A protein surface that combines exposed strand backbone, small hydrophobic side chains and charged groups poses a mixed chemical problem: a binder must cover the nonpolar parts while replacing the water it strips from the polar ones. GDP-mannose pyrophosphatase from Coprothermobacter presented such a site to a 63-residue minibinder. All structures and outcomes described here are computed predictions, untested by experiment.

Target sequence: MFKGKFLELELIQEKYEVVRRPAAVGALVYWCSQEKIVMVKHKRPAVNDWVWEIVAGIVEPGESLINAVEREVMEEVGLTVKSVVGLGSFYPTPGYSDEVIHLFYVEADNSKLNRNDTDEDLEPFALKIEDVWKLEHKDMKTLLSLYLSKAKGLLKNMNNG

Starting binder: QKVKRSAEEVIAENPDLSDSLVEVLLAADEIYVYDDDDTGRRYAEVYLEDEDGDVIYYIIRLN

Folding the sequences together gives this model.
């Protein structure tokens, strides 16, 4: 059994190795004044690779989902949230983890992008929606958020895709 | 504590809302307003039905 800051490994029923995780939020961010999607390019130690992702992070104790979204958007890309649309709640990997991620389409603004917390290896990028679809996507929550947002008509300047 | 509001009330109280958010409020089936005492932020929860009959759930930051 291992208990860390961000996960706990547990053996249940004397058999199953389970990773316990706090809830997480994910935010597909539209930067209103620039009419662009904001993505992050995140260095992920577990895969030793840079991965294109939406804004994401864990929900802190006592924190509402909207506050977690607002905090993570400000921390990772420096934008102030104006509105969110719920895209659903999902299990990223129920085969061995109890993690739940709550996904949102987010409209946000500010005069420029910033990264306000540098403990993580991530960089924000503003891209036209058409260019976001051309990225090499290896992150499932990112693709799911894109397709769910498209299905809800939230990406109206996107082609039929 | 969420309080049911009309679109007209929310729009009148929040003149800085973008045209797109005003359109969302005007299309809403139900609108609830609440404050987060910890942050001082105020929100409108908005429920509406899209063209396909699916419910879309917005949270709009009012301040």
């Amino acid at each position: 059994m291992f208990k860390g800051k961000f996960l706990e490994l547990e053996l249940i029923q004397e058999k199953y190795e389970v990773v316990r995780r706090p809830a997480a939020v994910g935010a597909l961010v539209y930067w209103c004044s620039q009419e662009k999607i904001v993505m992050v390019k995140h260095k992920r130690p577990a895969v030793n690779d840079w991965v294109w992702e939406i804004v994401a992070g864990i929900v802190e104790p006592g924190e509402s989902l909207i506050n977690a979204v607002e905090r993570e958007v400000m921390e990772e890309v420096g934008l102030t949230v104006k509105s969110v649309v719920g895209l659903g709640s999902f299990y990223p990997t129920p085969g061995y983890s109890d993690e739940v991620i709550h996904l949102f389409y987010v409209e946000a603004d500010n005069s420029k992008l910033n990264r306000n917390d540098t403990d993580e290896d991530l960089e924000p990028f503003a891209l036209k929606i058409e260019d976001v679809w051309k990225l090499e996507h290896k992150d499932m929550k990112t693709l799911l958020s894109l397709y769910l947002s498209k299905a809800k008509g939230l990406l109206k300047n996107m082609n039929n895709g | 504590q969420k309080v049911k509001r009309s679109a007209e009330e929310v729009i009148a109280e929040n003149p800085d809302l973008s045209d797109s958010l005003v359109e969302v409020l005007l299309a809403a089936d139900e609108i609830y307003v609440y404050d987060d005492d910890d942050t001082g932020r105020r929100y409108a929860e908005v429920y509406l039905e899209d063209e396909d009959g699916d419910v879309i759930y917005y949270i709009i930051r009012l301040n």

Initially, I59 and R61 in the binder's third strand formed backbone hydrogen bonds with target V84 and K82, while binder Y58 rested against target V85. Binder D36, R41 and Y43 faced the target helix bearing I66, N67 and E70. Each round altered the best binder so far, called the parent.

Round 1 changed S to T at position 20, Y to W at position 43 and I to S at position 56. Predicted binding was greatly reduced. In the parent's second strand, Y43 had lain against target I66 and E70 and hydrogen-bonded to N67 and E70. The variant could not be placed reliably. A bulkier indole may have fitted poorly, but its effect was not isolated.

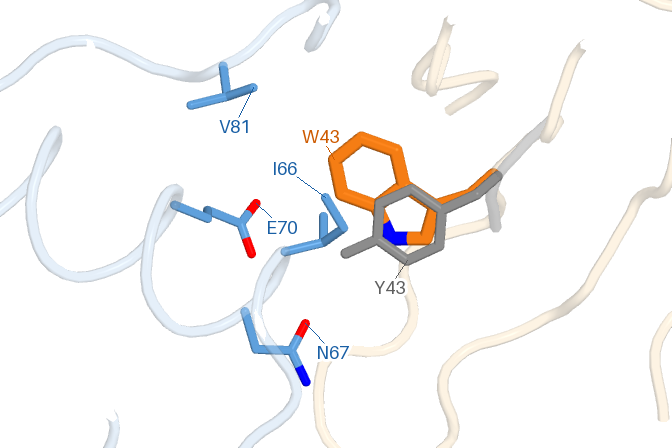
Y to W at position 43, with the old side chain gray, the new one orange, and target I66, N67, E70 and V81 blue. The close-ups each come from a single predicted structure, whose polar contacts are dashed; the text follows the consensus of the predictions, so the two can differ.

Round 2 changed Y to G at position 43, V to E at position 55 and I to M at position 59. Computed affinity was far lower than the parent's, and no dependable complex emerged. Glycine removed the side chain facing the target helix, while flexible methionine replaced a branched residue seated against target I66 and V84. Either could have contributed.

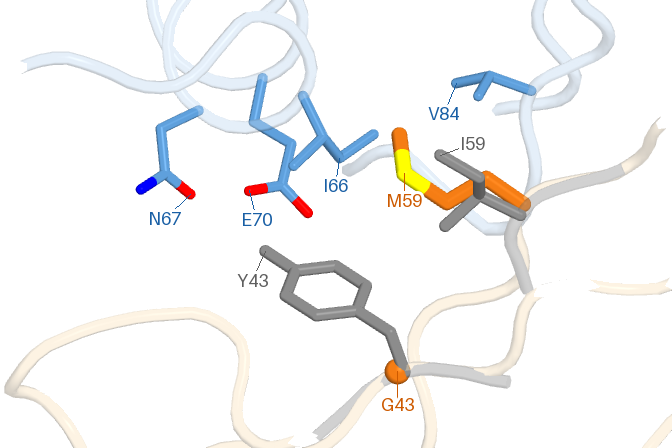
I to M at position 59 and Y to G at position 43, superimposed on the parent's pose beside target I66, N67, E70 and V84.

Round 3 changed D to E at position 38, T to S at position 39 and Y to R at position 43. The combination was predicted to benefit binding and became the parent. Binder R43 retained contact with target I66 and N67 and formed a salt bridge with E70, as suits a long aliphatic stem with a positive tip. In the binder's loop, the longer E38 hydrogen-bonded to target N67, although it approached the like-charged E63, and binder S39 stayed peripheral. These gains apparently outweighed the loss of binder I59's packing against target V84 and binder R61's salt bridge to target E70.

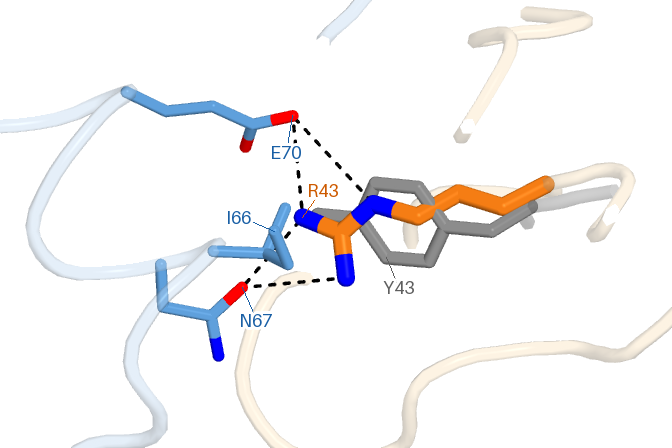
Y to R at position 43, with target I66, N67 and E70.

Round 4 changed L to T at position 21, R to Q at position 41 and I to K at position 59. This sequence was modelled to bind far more loosely, with no trustworthy orientation. Glutamine could not preserve binder R41's salt bridge to target E70, and lysine put a charge where isoleucine had covered target I66. Both were plausible costs.

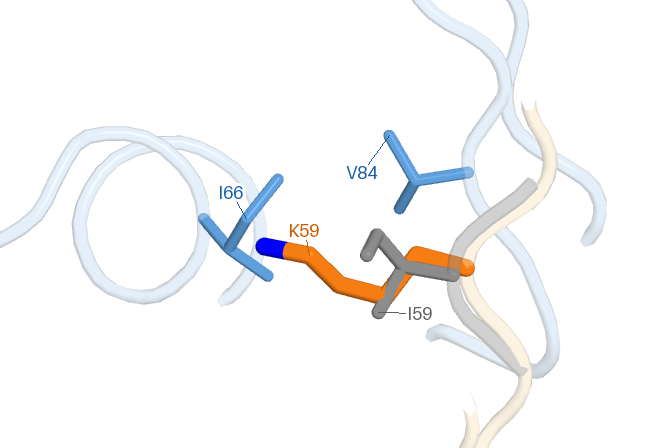
I to K at position 59, superimposed on the parent's pose beside target I66 and V84.

Round 5 changed S to L at position 39, which weakened predicted binding. The loop serine had only grazed target N67, whereas leucine pressed against it. More contact was evidently insufficient, perhaps because a hydrocarbon side chain offers an amide no hydrogen-bonding partner.

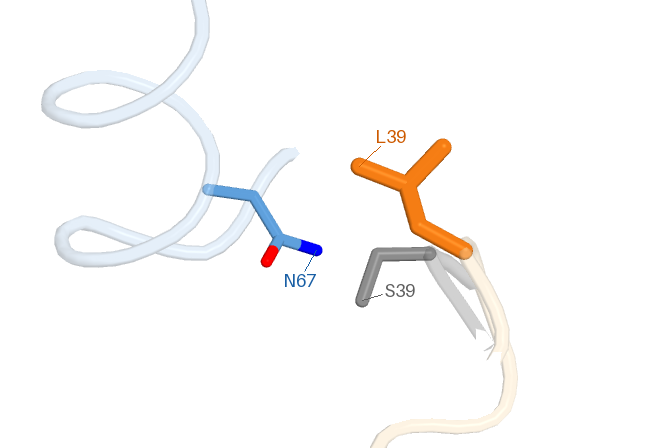
S to L at position 39, with target N67.

Round 6 changed R to I at position 43, Y to F at position 58 and R to M at position 61. The modelled interaction was severely undermined, leaving the binder's placement uncertain. Isoleucine could not reproduce binder R43's polar bonds to target N67 and E70. The other changes altered residues lying against target V85 and K82, so the cause remained unresolved.

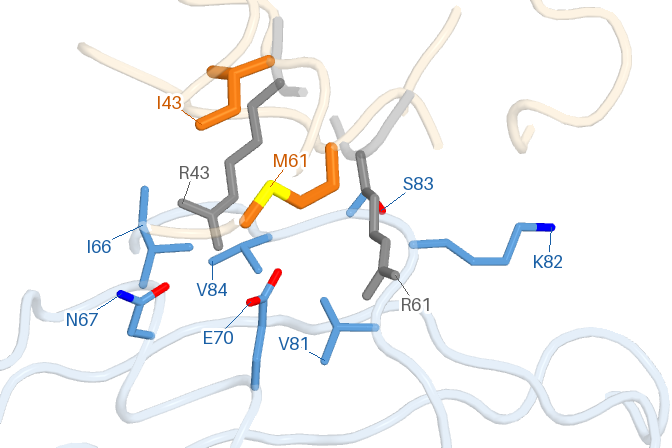
R to M at position 61 and R to I at position 43, with target I66, N67, E70 and V81 through V84.

Round 7 changed Y to I at position 58. Predicted binding was reduced. Both side chains rested against target V85, so the contacts did not explain the difference, although a broad ring may cover this strand surface better.

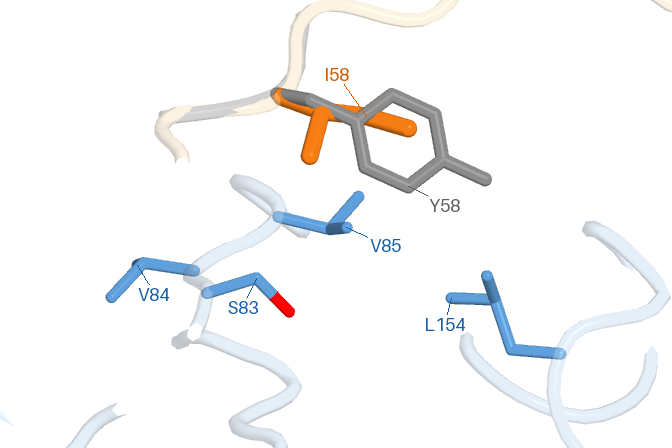
Y to I at position 58, with target S83, V84, V85 and L154.

Round 8 changed E to Y at position 38. Computed affinity was lower than the parent's. Glutamate had nestled against target N67 and hydrogen-bonded to it, while tyrosine scarcely reached it. That contact seemed to be worth more than relief from the nearby negative charge of target E63.

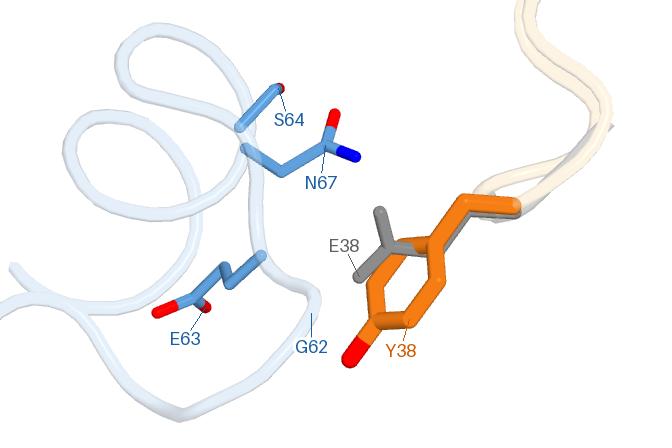
E to Y at position 38, with target G62, E63, S64 and N67.

Round 9 changed S to R at position 20. The change was predicted to benefit binding and was carried forward. From the binder's second helix, serine had made only marginal contact with target E107. Arginine formed a salt bridge with it, suggesting that added reach and complementary charge produced the gain.

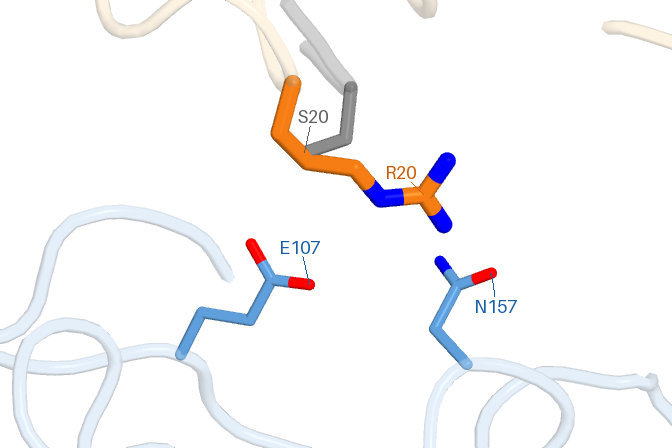
S to R at position 20, with target E107 and N157.

Round 10 changed R to Y at position 41, Y to H at position 47 and I to E at position 56. This sequence was expected to bind much more loosely. Binder Y41 still touched target E70 but lacked the salt bridge, and binder E56 exchanged packing against target V85 for an ion pair with K152. Position 47 stayed out of steady contact. Elsewhere, binder E38 gained a hydrogen bond to target S64, and binder R43 lost its packing against target I66. The new polar contacts apparently could not repay the losses.

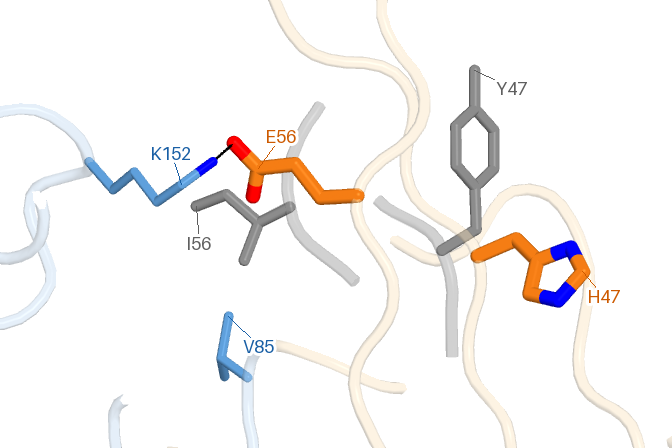
I to E at position 56 and Y to H at position 47, with target V85 and K152.

Round 11 changed L to N at position 21, which weakened modelled binding. Leucine in the binder's second helix had brushed target K82, S83 and E107, and asparagine brushed only K82 and S83. So small a difference explained little, though asparagine's lower helix propensity may have mattered.

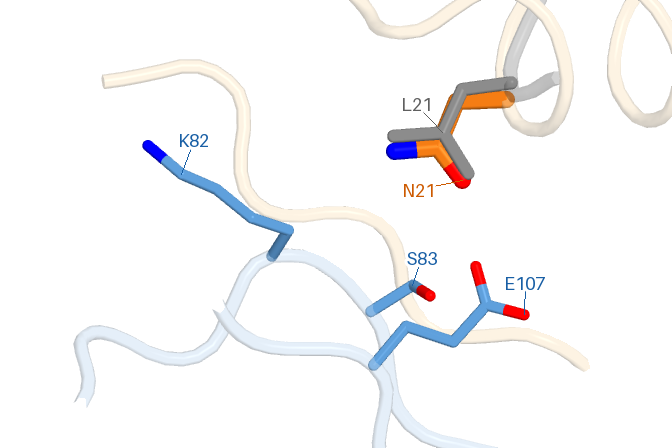
L to N at position 21, with target K82, S83 and E107.

Round 12 changed Y to T at position 57. The predicted interaction was reinforced, and the variant became the parent. Both residues made only glancing contact with target V84, V85 and G86, which left the gain unexplained. Threonine favors extended backbone conformations and might have steadied the binder's third strand.

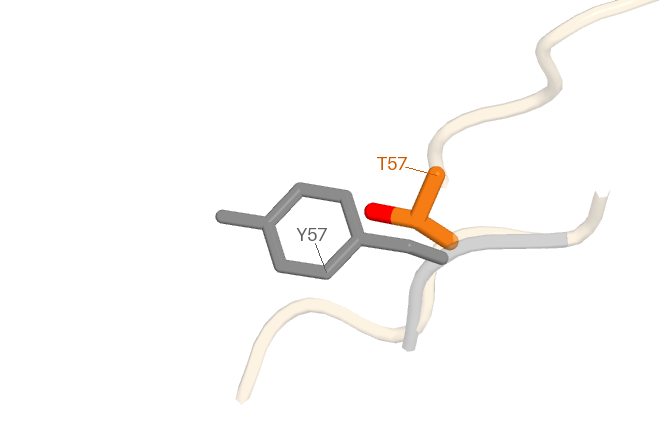
Y to T at position 57, with no target residue near enough to be drawn.

Round 13 changed E to P at position 51. Predicted binding was essentially unchanged, and the parent was retained. Proline gave up the loop glutamate's salt bridge to target K156. This ion pair apparently contributed little, as often happens where water competes for the charges.

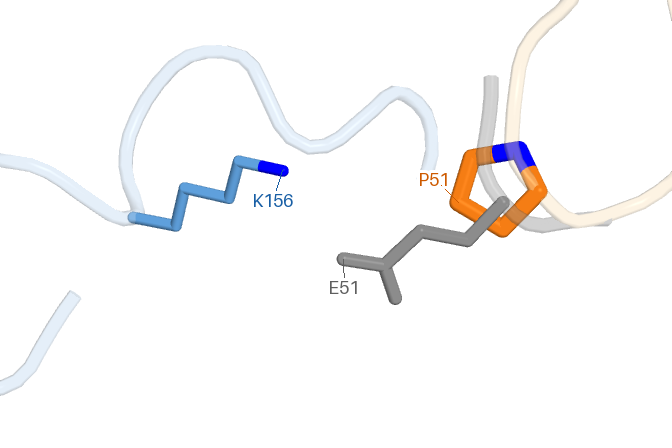
E to P at position 51, with target K156.

Round 14 changed Q to G at position 1. Computed affinity was similar to the parent's, and the change was not kept. Neither residue at the binder's amino terminus maintained contact with the target.

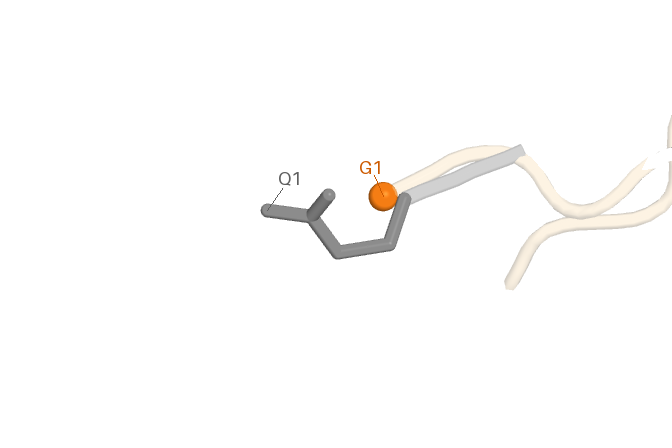
Q to G at position 1, with no target residue near enough to be drawn.

Round 15 changed R to W at position 20, E to G at position 38 and R to V at position 61. Together they were predicted to be highly detrimental, and no reliable binding arrangement was found. The parent's side chains had supplied, respectively, the salt bridge to target E107, hydrogen bonds to target N67 and the S64 backbone, and packing against target K82. Disturbing such separate regions at once probably left too little support.

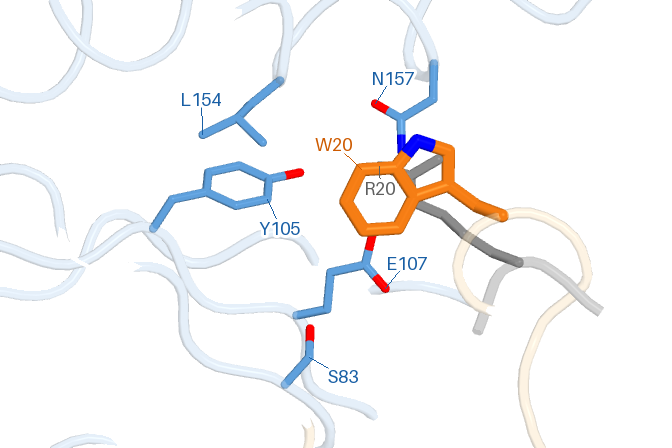
R to W at position 20, with target S83, Y105, E107, L154 and N157.

Round 16 changed N to Y at position 14, L to N at position 21 and I to V at position 60. This sequence was predicted to bind more tightly and became the parent. Binder N21 now hydrogen-bonded to the backbone of target K82. Loop position 14 made no lasting contact before or after, and strand position 60 still only skimmed target K82 and S83. Because N21 alone had been unfavorable in round 11, its value may have depended on the accompanying changes or the inherited T57. The gain could be assigned only to the combination.

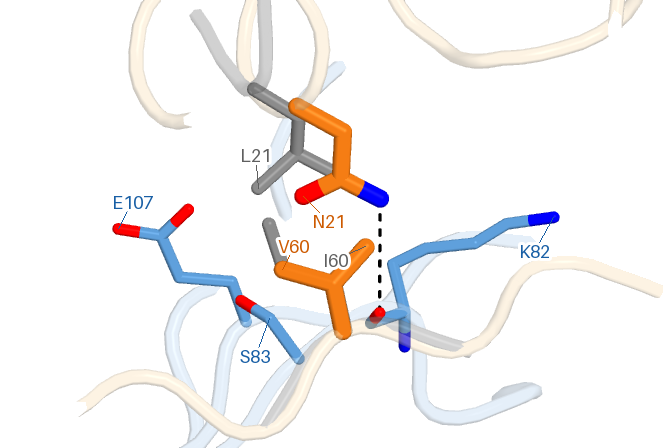
L to N at position 21 and I to V at position 60, with target K82, S83 and E107.

Round 17 changed R to E at position 61, which greatly weakened predicted binding. Arginine had lain against target K82 and paired with its backbone, whereas the variant had no credible docked position. Glutamate offers the same backbone groups, so the side chain was implicated, possibly through lost packing or repulsion from target E70.

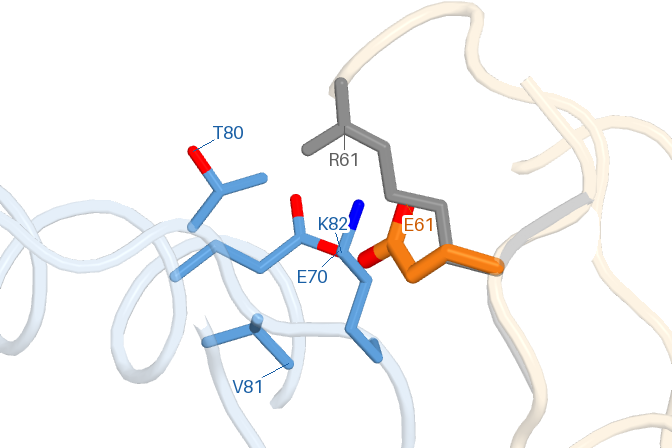
R to E at position 61, superimposed on the parent's pose beside target E70, T80, V81 and K82.

Round 18 changed R to K at position 5. The modelled strength of the interaction was largely undisturbed, and the parent was kept. Neither loop residue engaged the target steadily. The salt bridge between binder E51 and target K156 disappeared, again at little apparent cost.

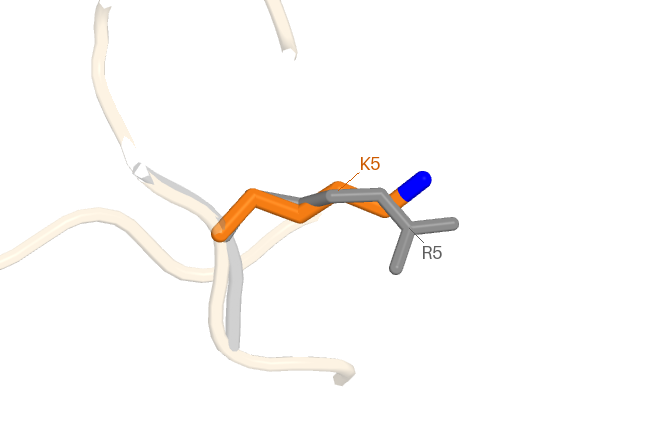
R to K at position 5, with no target residue near enough to be drawn.

The best design was therefore that of round 16, which also carried the changes from rounds 3, 9 and 12. Its predicted binding was far better than the starting binder's, and its interface was modelled with confidence.

Final binder: QKVKRSAEEVIAEYPDLSDRNVEVLLAADEIYVYDDDESGRRRAEVYLEDEDGDVITYIVRLN

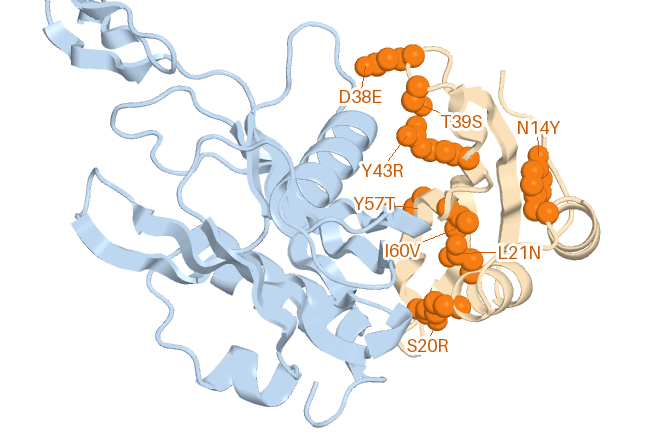
The final complex, with the target pale blue, the binder pale orange and side chains that differ from the start shown as orange spheres.

Taken together, the predictions favored a binder that paired its third strand with the backbone of target V84 and K82 through positions 59 and 61. The preferred side chains there were hydrophobic I59 and long, positive R61, with binder I56 and aromatic Y58 covering target V85. Against the target helix, they favored arginines at binder positions 41 and 43 to meet target E70, and hydrogen-bonding carboxylates at positions 36 and 38 to meet target N67. Arginine at binder position 20 extended the charge complementarity to target E107. Binder T57 helped without new contacts, and N21 was favored only in combination.

Single changes argued against an acid at binder position 61, isoleucine at 58, and leucine at 39 or tyrosine at 38 beside target N67. Grouped changes suggested, less directly, avoiding charge at positions 56 and 59 and preserving it at 41 and 43. The predicted preference was thus for a paired strand with nonpolar cover, flanked by polar side chains long enough to reach complementary partners.